User: What is the starting design, and how does it sit? The target is a probable IS891/IS1136/IS1341 family transposase from Kyrpidia sp., possibly just one domain of it.

Target sequence: MKTIQAFKFRLCPTPEQESLLSRHAGCARFVWNKALGLQKGRLDAGMPLLSYGDLAKLLTLWRASDEYGFLALGPVHPQQWALKFLDRAIWAD

Starting nanobody: EVQLVESGGGLVQAGGSLRLSCVASGITISNRELAWYRQPPGNERDWVATIIGTVTSYADSVKGRFTVSRDNAKNTLYLQMNSLEPEDTATYYCWDLDEKIWGQGTLVTVSS

Predicted structure:
């Protein structure tokens, strides 16, 4: 009984916690999709793919830009992890 | 109307240098992925160099000899070509990855 109830409380974030988690996931998802689009466009154009290091430099520029500056409202590490995961996912397939 | 206009091509001796320009209109190049391609006579178009943000990439055949750059104030992409070889003879094109448009090309001929 106690274990089941504790599990339910840990699985049900507050509205404030859910909103924060959604914003961080949304920023990381945006970074993933933008980087994926770049990599696919480069592949189709006969160019070498960008390395993680190159993508990390671009993320720094995006976070400082007027167009994508909303990314700076979220933490950088989840966005960097999205790029690392993308890099591994592309080479696995 | 989006346009890319290449210039700066010509005849040059092996070992020489040229600087190609690509002036863009109808778009702002500052945040775009821009590339140089070349088409040797009788061959397909080959990728040469690309710039996005501060990241540059080069084909192995031109690394150390060619440098891609841009001037955002002039809305112009550049290709500095040094230590030119006869194998660099081609029509050079600039290309915008997002708009998927080409310029008209500028001919570079490298004589031995």
């Amino acid at each position: 009984m106690k274990t089941i109830q504790a599990f339910k409380f840990r699985l049900c974030p507050t509205p404030e916690q859910e909103s924060l988690l959604s914003r961080h996931a949304g920023c990381a998802r945006f970074v993933w999709n933008k980087a994926l689009g770049l990599q696919k466009g480069r592949l189709d154009a006969g160019m070498p793919l960008l390395s993680y290091g190159d993508l990390a430099k671009l993320l720094t520029l995006w976070r400082a830009s007027d167009e994508y500056g909303f990314l700076a409202l979220g933490p950088v590490h989840p966005q960097q992890w999205a790029l690392k995961f993308l890099d591994r996912a592309i080479w696995a397939d | 109307e989006v346009q890319l206009v290449e210039s700066g091509g010509g005849l040059v001796q092996a070992g020489g240098s040229l600087r190609l320009s690509c002036v863009a209109s109808g778009i702002t190049i500052s945040n775009r992925e821009l590339a140089w391609y070349r088409q040797p006579p009788g061959n397909e178009r080959d990728w040469v160099a690309t710039i996005i943000g501060t990241v540059t990439s080069y084909a192995d055949s031109v690394k150390g000899r060619f440098t891609v750059s841009r001037d955002n104030a002039k809305n112009t992409l550049y290709l500095q070509m040094n230590s030119l070889e006869p194998e660099d003879t081609a029509t050079y094109y600039c290309w915008d990855l997002d708009e998927k448009i080409w310029g008209q090309g500028t001919l570079v001929t490298v004589s031995s």

Advisor: The structures are computer models, and every effect on binding is predicted from them, not measured. Numbering is sequential along each chain, not by an antibody scheme.

The nanobody covers two helical stretches and the loop between them. Its framework residues Y37 and W47, with T50 of CDR2 and W95 and L97 of CDR3, surround the target's loop residue M47. Y37 also hydrogen-bonds to the target's A45 backbone. In CDR2, I52 meets target L38 and L58, T54 meets L61, and V55 lies against D54, K57 and L58. The target's R42 forms a salt bridge with E33 of CDR1 and a hydrogen bond with S57 of CDR2.

User: What does the replacement S57H do to this baseline?

Advisor: Predicted binding is about the same. Histidine keeps the hydrogen bond to target R42, adds one to D54 and touches P48, while binder L97 loses target M47. The changes may offset each other. The baseline stays.

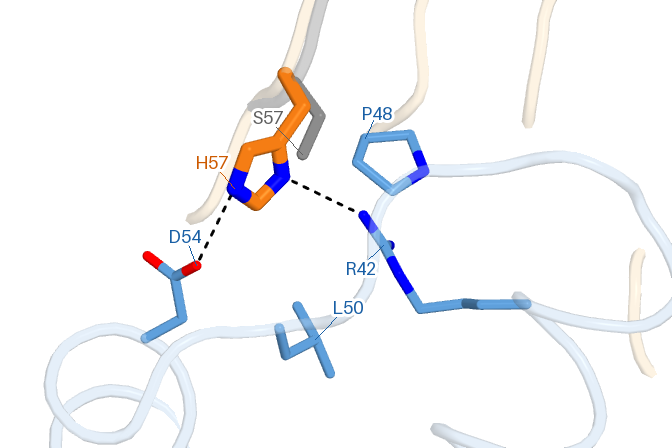
S57H beside target R42, P48, L50 and D54, with the old side chain gray, the new one orange and target residues blue. Here and below, any dashes link polar atoms that lie close in one sampled model; the text goes by what most predictions agree on, which may be fewer bonds.

User: What about A35S, I52V and V55T together?

Advisor: They come out far behind in the prediction, with no reliable placement on the target. Binder A35 only grazes target M47, whereas I52 and V55 cover target leucines. Shortening one and making the other polar may erode that hydrophobic cover, but this step cannot separate the replacements.

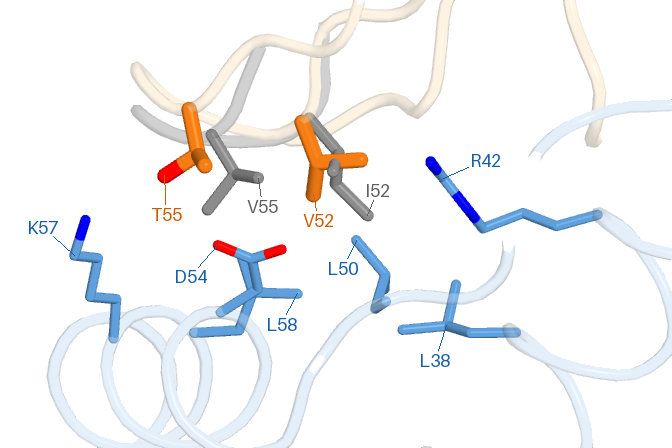
I52V and V55T overlaid on the earlier pose, near target L38, R42, D54, K57 and L58.

User: And T50L, G53R and L97M?

Advisor: This set is predicted to weaken binding greatly, and no dependable pose emerges. In the baseline, binder T50 and L97 touch target M47, and G53 skims L58 and L61. Crowding is possible, though no single replacement can be blamed.

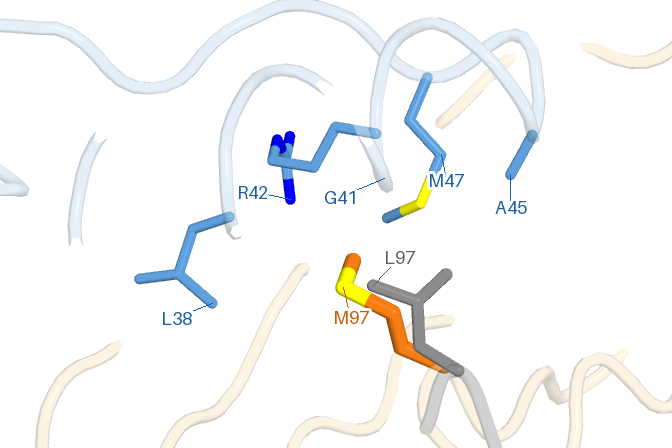
L97M near target L38, G41, R42, A45 and M47.

User: How do E33M, T50Q and T54S fare?

Advisor: They are computed to be highly unfavorable, leaving the binding pose uncertain. Methionine cannot form E33's salt bridge to target R42, glutamine puts a longer polar group by target M47, and serine offers target L61 less surface. Any of these could contribute.

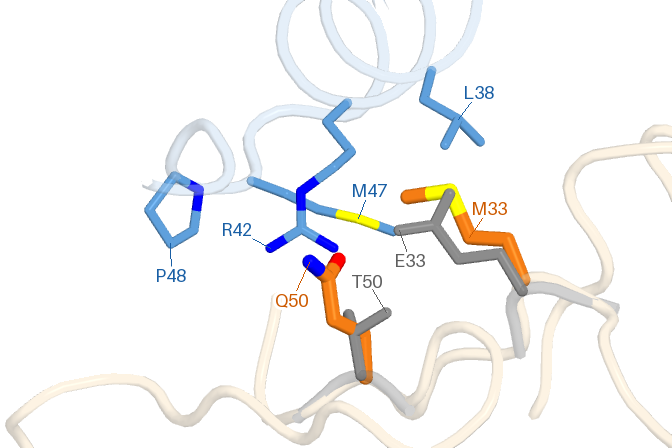
E33M and T50Q overlaid on the earlier pose, near target L38, R42, M47 and P48.

User: What happens with E33W, T54S and L97G?

Advisor: The variant comes out behind in the prediction. Tryptophan spreads over target L38, G41, R42 and M47 but gives up the salt bridge. Binder S54 and G97 make no lasting contact, where their predecessors reach target L61, G41 and M47. The ring apparently cannot repay the combined losses.

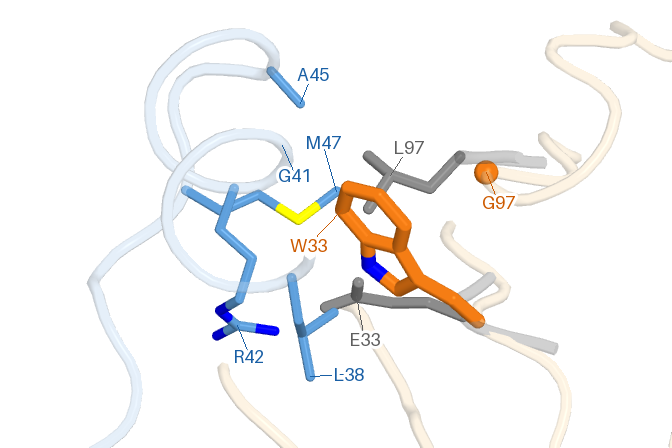
E33W and L97G beside target L38, G41, R42, A45 and M47.

User: What about I52L, S57N and L97K?

Advisor: Together they are predicted to strengthen binding. Binder L52 still covers target L38 and L58, and N57 hydrogen-bonds to both R42 and D54. K97 keeps target G41 but loses M47, and binder E33 retains its salt bridge with less packing against R42.

Asparagine's amide can both accept and donate hydrogen bonds, which suits an arginine and an aspartate. Yet histidine reaches the same pair without a gain, so the credit stays with the set. It becomes the baseline.

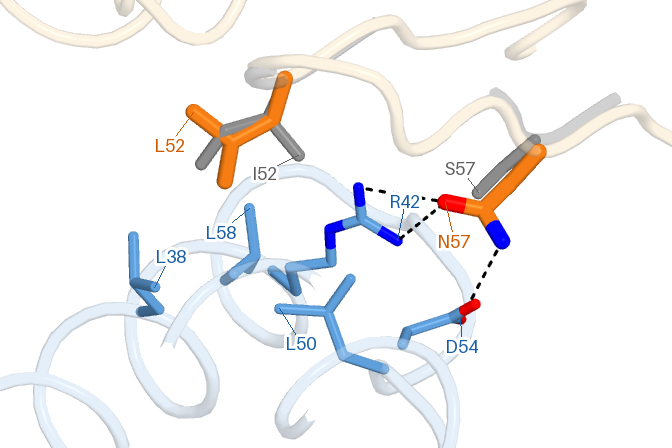
I52L and S57N among target L38, R42, L50, D54 and L58.

User: What does K97N do on that background?

Advisor: It comes out ahead in the prediction. Where lysine merely rests against target G41, asparagine hydrogen-bonds to its backbone and also touches M47. Binder W95 loses target A45 and M47, but the new bond plausibly outweighs that, since glycine leaves its backbone accessible to a short polar side chain. N97 joins the baseline.

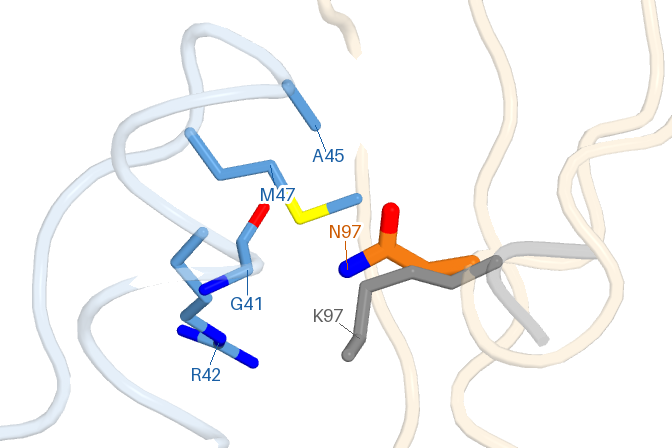
K97N beside target G41, R42, A45 and M47.

User: And L52A?

Advisor: It is predicted to weaken binding. Leucine covers target L38 and L58, while alanine only brushes R42, L50 and L58. The nanobody shifts, bringing its T28 to target E67 and its N31 to L61 and W62. Meanwhile, binder Y37 loses its backbone hydrogen bond and V55 leaves target K57 and L58. Leucine's bulk seems to help seat the interface.

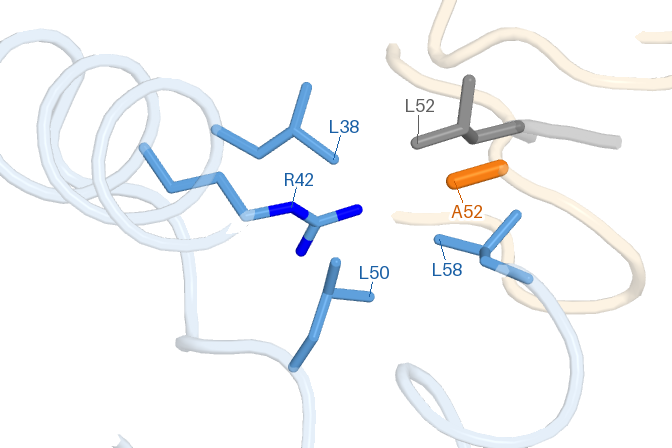
L52A near target L38, R42, L50 and L58.

User: How does G53P fare?

Advisor: It is computed to be strongly unfavorable. Proline presses against target L58 and L61, where glycine just grazes L61, but the pose moves. Binder N31, R32 and E33 gain contacts with target W62, E67 and L38, respectively. Binder Y37 loses its bond to target A45, L52 loses L38, and V55 loses K57. Proline's constrained backbone may distort CDR2.

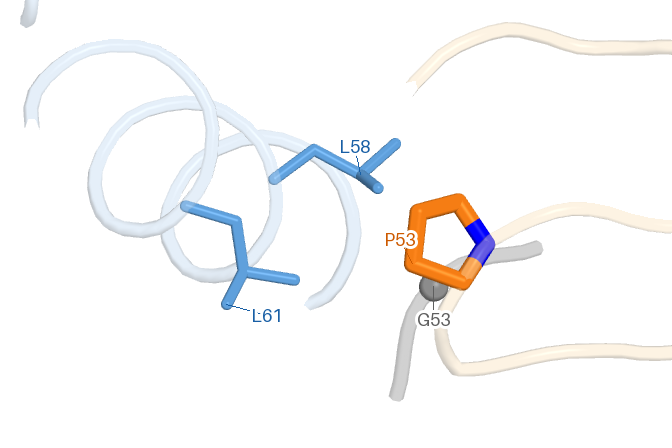
G53P beside target L58 and L61.

User: What about E33L?

Advisor: It falls far behind in the prediction, with no trustworthy pose. Leucine cannot pair with the positive charge of target R42 as glutamate does. Every variant lacking E33 has fared worse, and this lone replacement best supports the salt bridge as an anchor.

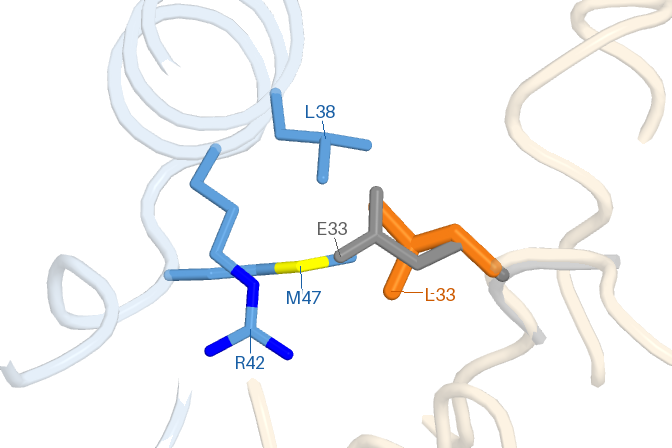
E33L overlaid on the earlier pose, near target L38, R42 and M47.

User: And K100R, in CDR3?

Advisor: The replacement is computed to be unfavorable. Lysine only skims target G41, and arginine skims G41 and D44 without forming a salt bridge. These faint contacts don't explain the decline.

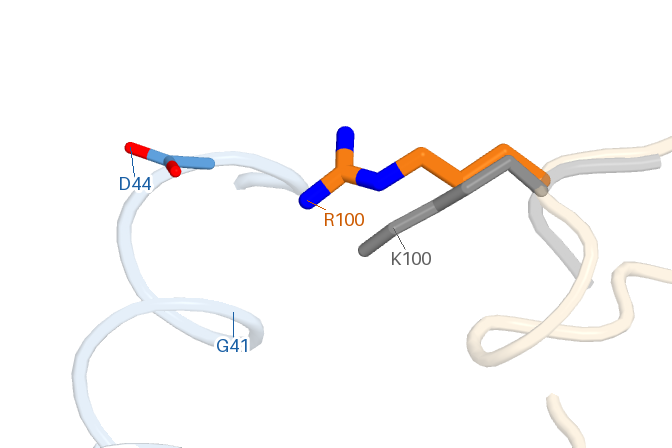
K100R near target G41 and D44.

User: What does T50R do?

Advisor: It is predicted to weaken binding sharply, and the nanobody has no convincing placement. Threonine fits against target M47, whereas arginine brings bulk and a positive charge near target R42. Variants containing leucine or glutamine here also fare badly, which is consistent with limited room, although they carry other replacements.

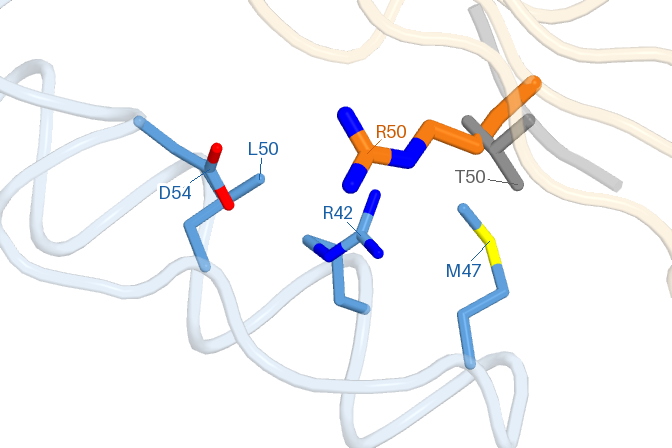
T50R near target R42, M47, L50 and D54.

User: How about N97V?

Advisor: It comes out behind in the prediction. Valine's side chain cannot hydrogen-bond to the target's G41 backbone and scarcely reaches M47. Binder Y37 loses M47 too. This supports a role for asparagine's amide beyond filling space.

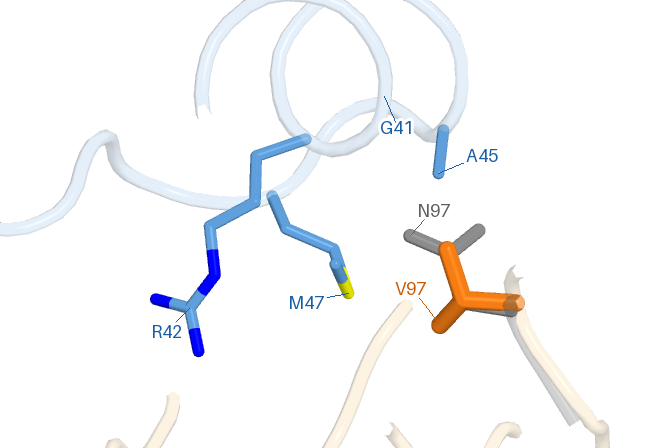
N97V beside target G41, R42, A45 and M47.

User: What do T28D, G53E and D98T do together?

Advisor: They leave predicted binding essentially unchanged, so the baseline stays. Binder positions 28 and 98 have no persistent target contact before or after. E53 lies against target L58 and L61, more contact than glycine makes, with no net gain. Position 53 can apparently hold a side chain, suggesting that proline's problem is its ring.

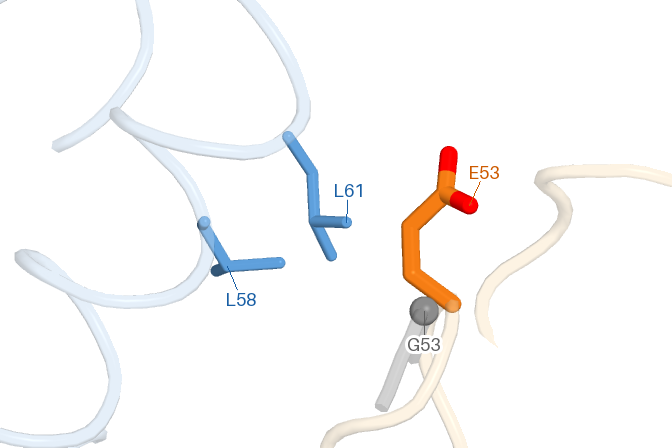
G53E beside target L58 and L61.

User: And V55N?

Advisor: It is computed to be very unfavorable, with no pose that can be relied on. Valine sits against target D54, K57 and L58. Despite those charged neighbors, the site probably wants a nonpolar group against the leucine and the lysine's carbon chain. The earlier set containing V55T fits that reading.

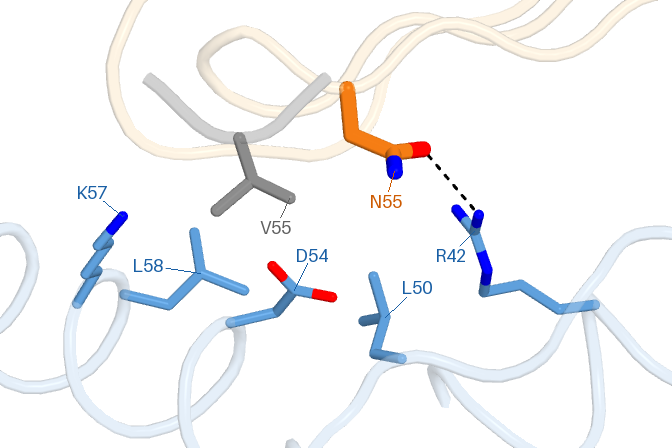
V55N near target R42, L50, D54, K57 and L58.

User: What about L52F?

Advisor: It is predicted to weaken binding. Phenylalanine touches target L38 and L58 just as leucine does, but binder N97 loses its hydrogen bond to the target's G41 backbone. The larger ring may nudge the partners out of alignment. With alanine also behind, a medium size seems to fit best.

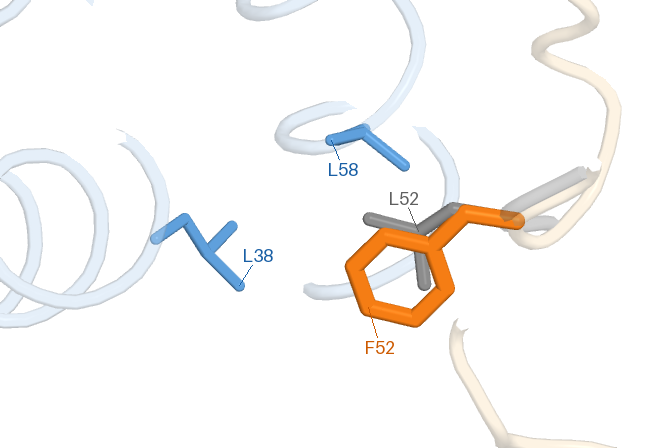
L52F beside target L38 and L58.

User: Which design is best overall?

Advisor: It is the baseline carrying I52L, S57N and L97N relative to the start. It comes out far ahead of the starting design in the prediction, although its modelled interface is only moderately confident.

Final nanobody: EVQLVESGGGLVQAGGSLRLSCVASGITISNRELAWYRQPPGNERDWVATILGTVTNYADSVKGRFTVSRDNAKNTLYLQMNSLEPEDTATYYCWDNDEKIWGQGTLVTVSS

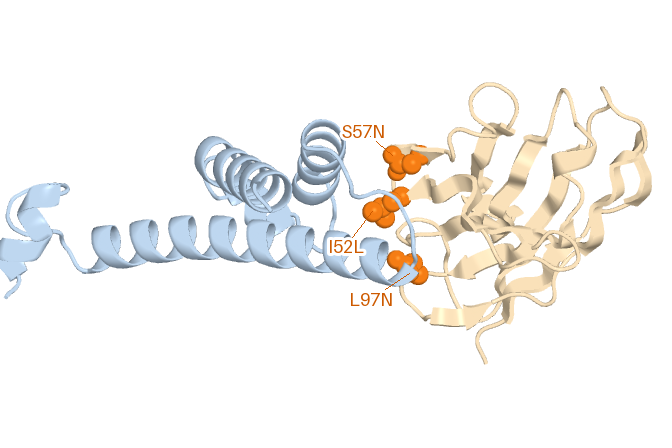
The whole final complex, with the target pale blue, the binder pale orange and side chains that differ from the start as orange spheres.

User: What does this target want from a binder?

Advisor: The predictions favor hydrophobic cover with well-placed polar partners. Target R42 wants an acidic partner, supplied by binder E33, while binder N57 links R42 and D54. The target's L38 and L58 suit a medium aliphatic side chain at binder position 52, with nonpolar V55 alongside and T54 against target L61.

Around target M47, the favored arrangement keeps the binder's compact T50 and aromatic Y37 and W47, though those aromatics are never varied. Binder Y37 and N97 hydrogen-bond to the target backbone at A45 and G41, and asparagine at 97 does better than lysine or valine.

On the binder, the predictions argue against removing the charge at 33, a long charged residue at 50, a tiny or aromatic one at 52, proline at 53, a polar one at 55 and arginine at 100. Added contact alone is no guide, especially when it costs the salt bridge or those backbone hydrogen bonds.